# Recognition of a ChsH2 zinc ribbon protein by a minibinder

A leucine on one strand of the target lay where aromatic side chains from two binder helices converged, while target loops rich in proline supplied much of the remaining site. The target was a bacterial ChsH2 rubredoxin-like zinc ribbon domain-containing protein, possibly one domain of it, and the binder had 94 residues.

Target sequence: MSRTRAPVVARWFAGEGEEFRLLGTRCRACASVFFPREDVQCRNPGCQGDDLEEVPLSRRGRVWSYTDSRYRPPSPYVTDPELPWEPHTLIAVELEAERMVVLGQAVPGVAVAELAVGMEVEVVPGVLHEDAETVWTTWQWRPTGVTG

Starting binder: FVEVSDEKVQKYLNMFKRKFKKKGKKFTKKSLLMFLLNPYLKAFFGKFDEDKFDEDEEYSDEFLFLAFFHYNGPFIKDPKERVKLLKKILKKLQ

Predicted starting complex, target first:
């Protein structure tokens, strides 16, 4: 029986396969691009524009930095202290066209030792967690195997 | 080392103040941290307990980096500059 699939966060990403993209926001006044989405006011501190448009972001980027969150996150994160903490590989990915950095998890199976600054990655759909009724989807970064 | 100007700090303070006014929310250290953290908690971990939040806690650079992720666009590319900027903003909200 197929479970319902739903995004963990609404309208931060969309599409399938090679059409999967993060959805950012561009301010029409200053042309700055933001992620996650902004619905209220431009995030440029020198701009007070509020004419904001949704834009798909580049599918590919390069690893700018990465970390391994090996320690249980501090409050206010809610964790089950009866379960061991599992490390997360977080990747900050530079999107050249948008001139910004976007955070996300590496796909399962990518260890911190396999990552390098400048490594090309691409955004793909992934699963954050599942419950009895729902598969909660997210975005993840997958190495493309290309270094240049 | 990374330098963050008082002018840049003030521009961000004014921007956040305007945003919280539009939302009808009090602009405090606690409310700012909660605002910055919520998207990360939803996107990556799913849960966040506001009652366990400790606004007096000294936070690691990694935690502050994650909290300020929203404002990482083309204005502040250097993560150390972002963390330092957020620390200065939070200090002014003491």
């Amino acid at each position: 029986m197929s479970r319902t699939r739903a995004p963990v966060v609404a309208r931060w990403f969309a599409g399938e396969g090679e059409e999967f993209r993060l959805l950012g926001t561009r301010c029409r006044a200053c042309a700055s691009v933001f992620f996650p989405r902004e619905d209220v006011q431009c995030r440029n501190p020198g701009c007070q524009g509020d004419d904001l448009e949704e834009v798909p972001l580049s599918r590919r980027g390069r690893v700018w930095s990465y970390t391994d969150s090996r320690y249980r996150p501090p409050s206010p994160y809610v964790t089950d202290p009866e379960l061991p903490w599992e490390p997360h590989t977080l990747i900050a990915v530079e999107l050249e066209a948008e001139r910004m950095v976007v955070l996300g998890q590496a796909v399962p199976g990518v260890a911190v030792a396999e990552l390098a600054v400048g490594m090309e990655v691409e955004v793909v759909p992934g699963v954050l967690h599942e419950d009895a009724e729902t598969v909660w989807t997210t975005w993840q970064w997958r190495p493309t195997g290309v270094t240049g | 080392f990374v330098e963050v100007s008082d002018e840049k700090v003030q521009k961000y303070l004014n921007m956040f103040k305007r945003k919280f006014k539009k939302k009808g929310k009090k602009f405090t250290k606690k409310s700012l941290l909660m605002f910055l953290l919520n998207p990360y908690l939803k996107a990556f971990f799913g849960k966040f307990d506001e009652d366990k939040f400790d606004e007096d806690e000294e936070y690691s650079d990694e935690f502050l980096f994650l909290a300020f992720f929203h404002y990482n666009g083309p204005f502040i590319k250097d993560p150390k500059e972002r963390v330092k900027l957020l620390k200065k903003i939070l200090k002014k909200l003491q």

All structures and effects on binding were computational predictions, not measurements. Each trial made substitutions in the incumbent, the best binder so far, and was judged against it. Residues belong to the binder unless assigned to the target.

## Trial 1: Lys52→Glu and Glu62→Asp

Lys52→Glu with Glu62→Asp left predicted affinity about the same, and the starting design stayed. Loop residue Lys52 had only grazed target Ser75 and Pro76, whereas glutamate rested against that proline. In helix 3, the shorter Asp62 lost marginal contact with target Thr67 and Ser69.

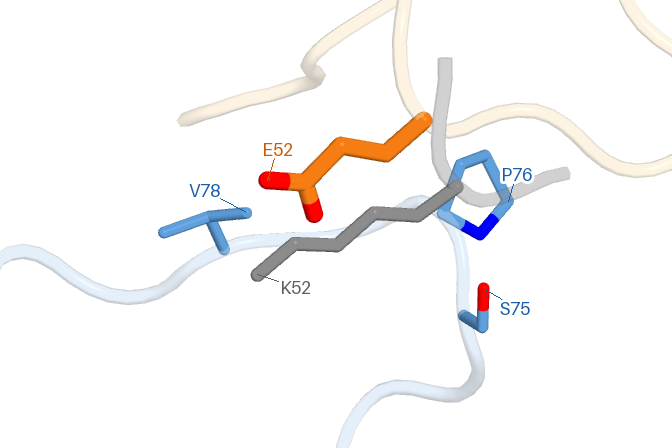
Lys52→Glu beside target Ser75, Pro76 and Val78, with the old side chain gray, the new one orange and target residues blue. Here and below, any dashes link polar atoms that lie close in one sampled model; some don't hold up in repeat predictions, and the text doesn't count them.

## Trial 2: Arg18→His and Pro74→Gly

Arg18→His with Pro74→Gly was predicted to bind about as well as the incumbent and was not kept. Position 18, in helix 1, exchanged target Gln48 for Gln41. Glycine gave up the loop proline's faint contacts with target Val33 and Arg99. Neither original side chain appeared essential.

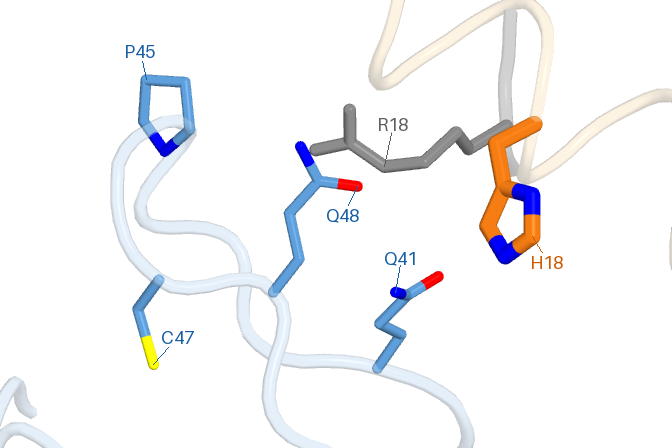
Arg18→His with target Gln41, Pro45, Cys47 and Gln48.

## Trial 3: Pro39→Leu and Gly73→Ser

Pro39→Leu and Gly73→Ser together were predicted to strengthen binding, and both were carried forward. In helix 2, Leu39 packed against target Trp12, which proline had scarcely reached. Loop residue Gly73 had brushed target Met100; serine hydrogen-bonded to the backbone of target Val101, in a strand. Either the nonpolar packing or the polar bond could have helped.

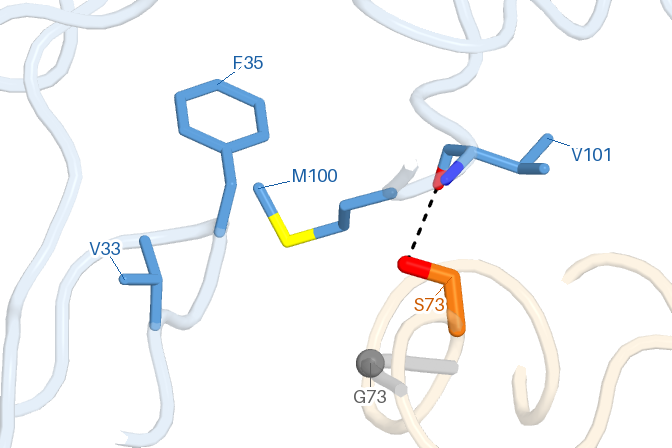
Gly73→Ser with target Val33, Phe35, Met100 and Val101.

## Trial 4: Leu39→Ala

Leu39→Ala made little difference to predicted affinity, so leucine remained. Alanine surrendered most of the contact with target Trp12. The previous gain therefore probably owed more to Ser73, or to removing proline, than to leucine's packing.

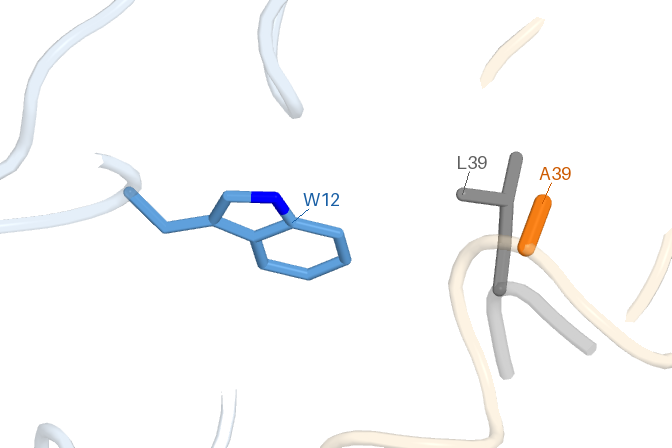
Leu39→Ala beside target Trp12.

## Trial 5: Leu13→Ile and Phe27→Leu

Leu13→Ile with Phe27→Leu gave a comparable predicted binder, and the incumbent stood. Neither position, one in helix 1 and the other in a loop, engaged the target consistently before or after.

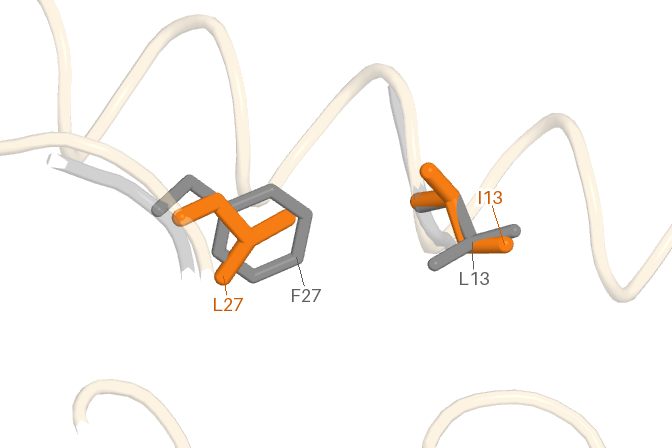
Leu13→Ile and Phe27→Leu, with no target residue near enough to draw.

## Trial 6: Met15→Phe

Met15→Phe was predicted to weaken binding and was discarded. In helix 1, methionine had lain against target Arg43 and Pro45. Phenylalanine kept both, added target Gln41 and Cys42, and hydrogen-bonded through its backbone to that glutamine. These contacts did not explain the loss; perhaps a flexible chain suited this target loop better than a rigid ring.

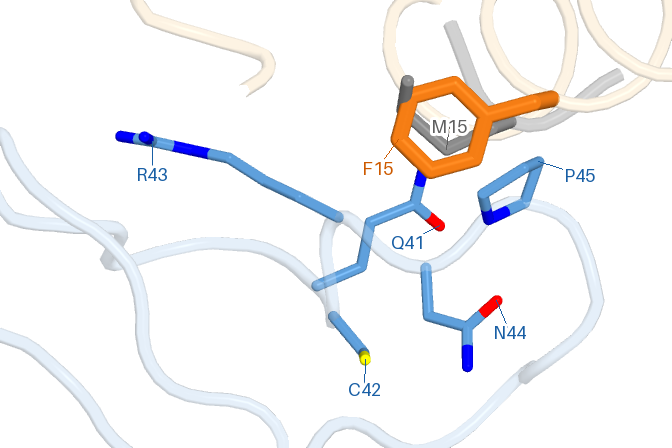
Met15→Phe against the target loop from Gln41 to Pro45.

## Trial 7: Phe44→Trp and Lys47→Tyr

Phe44→Trp with Lys47→Tyr produced a poorer predicted binder, and neither was retained. From helix 2, Phe44 had nestled among target Leu90, Leu103, Gly104 and Trp139; tryptophan kept only target Leu103. Loop position 47 preserved its packing and backbone hydrogen bond with target Val78. A poor fit of the larger ring at position 44 seemed the likelier cause, although it was not tested alone.

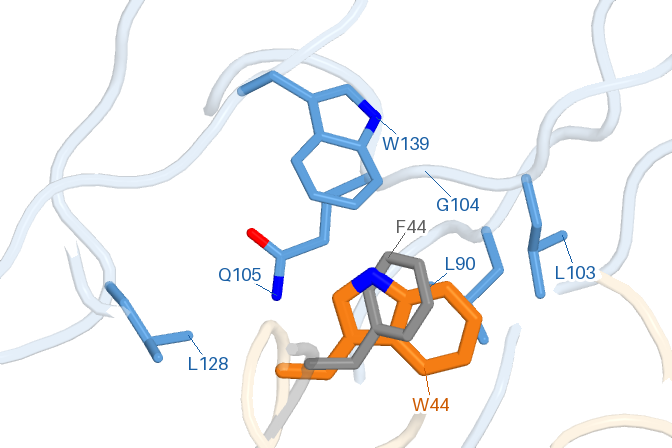
Phe44→Trp among target Leu90, Leu103, Gly104 and Trp139.

## Trial 8: Leu37→Tyr and Tyr59→Arg

With Leu37→Tyr and Tyr59→Arg, predicted affinity was lower, so the incumbent stayed. Tyr37, in helix 2, retained target Pro76 and added packing and a hydrogen bond with target Tyr77. Loop residue Arg59 kept tyrosine's contacts with target Pro74 and Ser75 and bonded further to that serine. Elsewhere, Lys52 lost its bond to the same serine and Lys11 left target Pro45. This mixture offered no clear explanation.

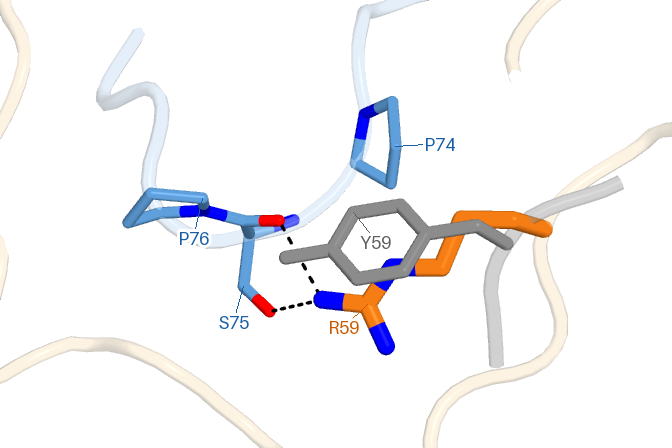
Tyr59→Arg beside target Pro74, Ser75 and Pro76.

## Trial 9: Phe44→Ile and Pro74→Leu

Phe44→Ile with Pro74→Leu was predicted to bind far worse and was rejected. Phe44 had occupied the hydrophobic patch around target Leu103, while the binder's Pro74 had met target Phe34 and Met100. The variant could not be placed reliably on the target, leaving its contacts unknown. Branched isoleucine may have replaced the flat ring poorly, but either substitution could have been responsible.

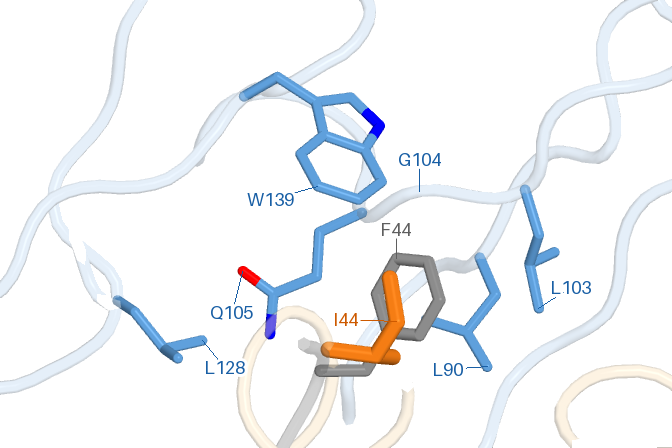
Phe44→Ile with target Leu90, Leu103, Gly104 and Trp139.

## Trial 10: Leu41→Tyr and Phe44→Asn

Leu41→Tyr and Phe44→Asn, both in helix 2, lowered predicted affinity and were dropped. Tyr41 kept target Pro76 and Tyr77 but traded packing against target Pro73 for a hydrogen bond to the backbone of target Pro74. Asn44 bonded through its backbone to target Gln105 and lost all of phenylalanine's packing. The polar bonds apparently could not compensate for the lost nonpolar contact.

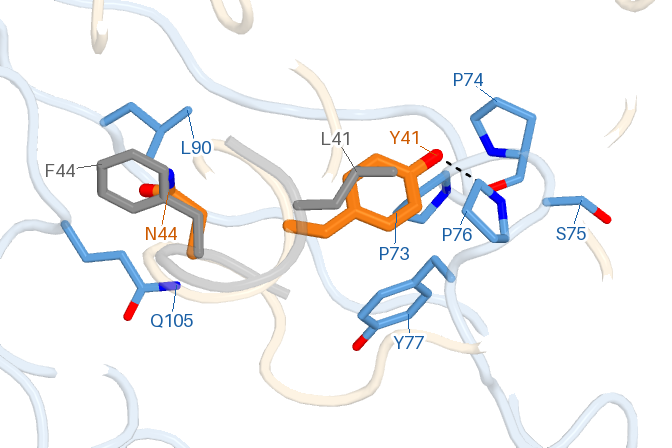
Phe44→Asn and Leu41→Tyr with target Pro73 through Tyr77, Leu90 and Gln105.

## Trial 11: Leu39→Trp and Lys52→Leu

Leu39→Trp with Lys52→Leu was predicted to bind worse, leaving the incumbent in place. Trp39 extended beyond target Trp12 to target Pro36 and Arg43, but the binder's Ala43 lost contact with target Trp12. Leu52 exchanged a backbone hydrogen bond to target Ser75 for packing against target Pro76. Crowding by the new ring was plausible, though the two effects were not separated.

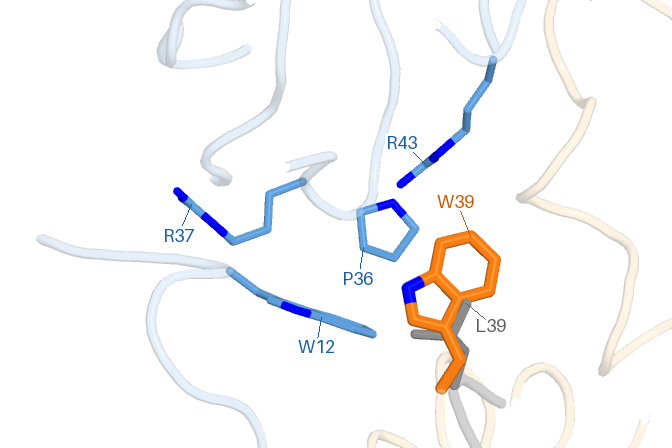
Leu39→Trp with target Trp12, Pro36, Arg37 and Arg43.

## Trial 12: Ala67→Val and Pro74→Asn

Ala67→Val with Pro74→Asn yielded a better predicted binder, which became the incumbent. Asn74 relinquished target Phe34, stayed against target Met100 and hydrogen-bonded to the backbone of target Val33. Like Ser73, it gave a target strand a polar partner, a possible source of the gain. Position 67, in helix 3, had no persistent target contact in either form, but valine may have helped internally.

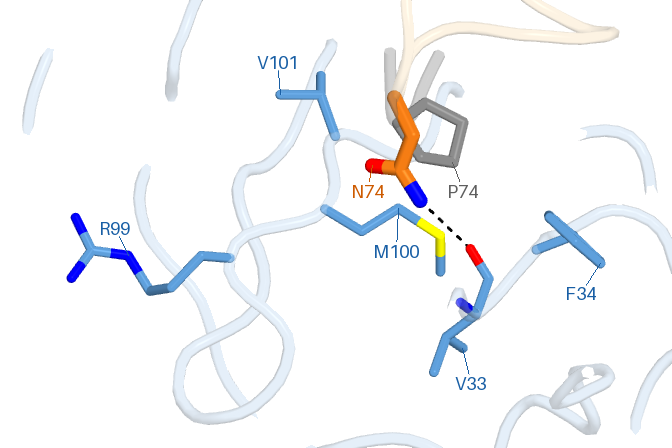
Pro74→Asn with target Val33, Phe34 and Met100.

## Trial 13: Phe45→Pro

Phe45→Pro left predicted binding essentially unchanged and was not adopted. This helix 2 phenylalanine had touched target Pro73, Tyr77, Trp85 and His88; proline met target His88, Gln105 and Leu128. Contacts elsewhere shifted too, and the gains may have offset the losses. Despite its broad footprint, the ring appeared replaceable.

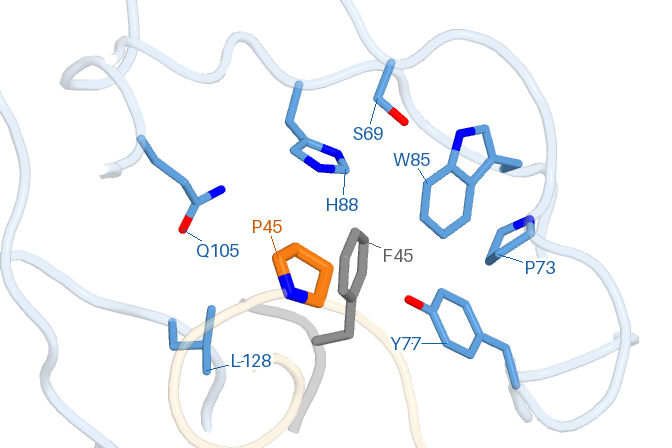
Phe45→Pro among target Pro73, Tyr77, Trp85, His88, Gln105 and Leu128.

## Trial 14: Asp49→Leu and Phe75→Gln

Asp49→Leu and Phe75→Gln, both in loops, were predicted to weaken binding and were set aside. Asp49 had paired backbone to backbone with target Pro76 and touched target Val78; leucine lay against target Tyr77 instead. Phe75 had covered target Ser32, Phe34, Arg43, Asn44 and Pro45, whereas glutamine merely skimmed the last two. Losing either the backbone pairing or the aromatic cover could have been costly.

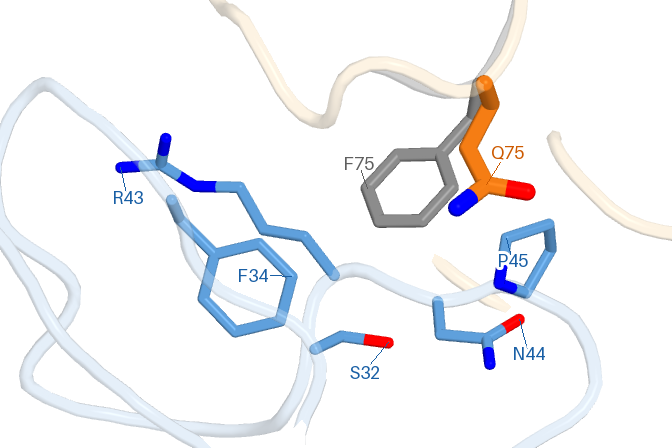
Phe75→Gln with target Ser32, Phe34, Arg43, Asn44 and Pro45.

## Trial 15: Tyr12→Val and Lys22→Tyr

After Tyr12→Val and Lys22→Tyr in helix 1, predicted affinity was far lower, and the incumbent stood. Tyr12 had rested on target Pro45. Lys22 had packed against target Val40, hydrogen-bonded to target Gln41 and formed a salt bridge with target Asp50. No dependable bound arrangement emerged for the variant, so blaming the lost ring or the lost charge remained conjecture.

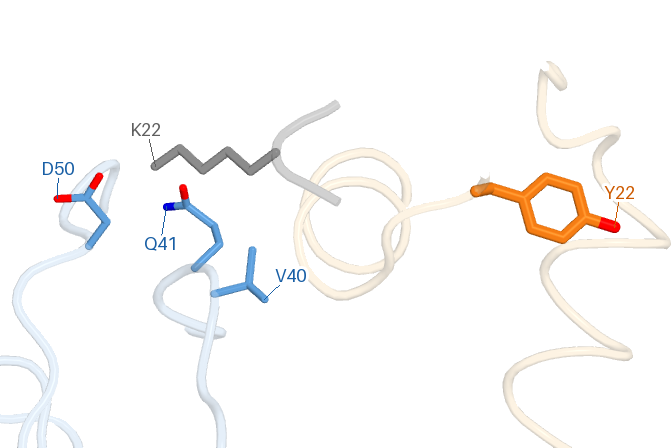
Lys22→Tyr, laid onto the earlier design's pose, with target Val40, Gln41 and Asp50.

## Trial 16: Ile76→Val

Ile76→Val raised predicted affinity and was kept. Neither side chain at this loop position made lasting contact with the target, and neighbouring Phe75 lost its packing against target Arg43. The contacts did not account for the improvement.

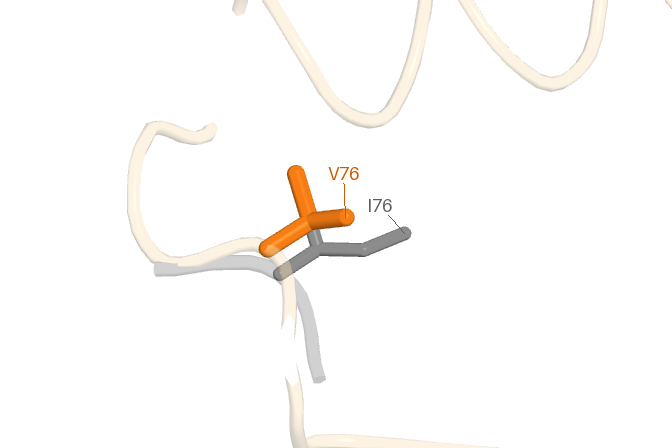
Ile76→Val, with no target residue close enough to show.

## What the predictions favored

The best design combined Pro39→Leu, Ala67→Val, Gly73→Ser, Pro74→Asn and Ile76→Val. It was predicted to bind far better than the start, with a confidently modelled interface.

Final binder: FVEVSDEKVQKYLNMFKRKFKKKGKKFTKKSLLMFLLNLYLKAFFGKFDEDKFDEDEEYSDEFLFLVFFHYNSNFVKDPKERVKLLKKILKKLQ

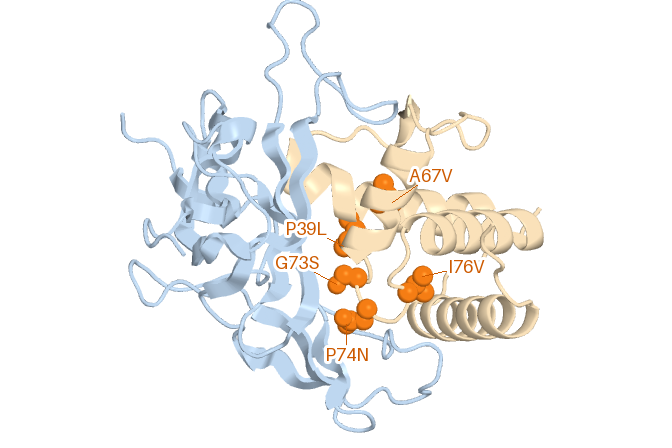
The final complex, with the target pale blue, the binder pale orange and side chains that differ from the start as orange spheres.

The predictions favored phenylalanine at position 44, against target Leu90, Leu103, Gly104 and Trp139. Every replacement fared worse, although each came with a second substitution. They also favored small polar residues at positions 73 and 74, bonding to the backbone of target Val101 and Val33, along with methionine at 15 and valine at 76.

Paired trials suggested preserving aromatic rings at 12 and 75 around target Pro45, lysine at 22 opposite target Asp50, and the backbone pairing of Asp49 with target Pro76. Position 39 accepted leucine or alanine, and position 45 tolerated proline.

The predictions discouraged phenylalanine at 15 and, less certainly, tryptophan at 39 or 44 and the combination of Tyr37 with Arg59. On this target, fitted nonpolar packing and hydrogen bonds to strand backbone appeared more useful than extra bulk.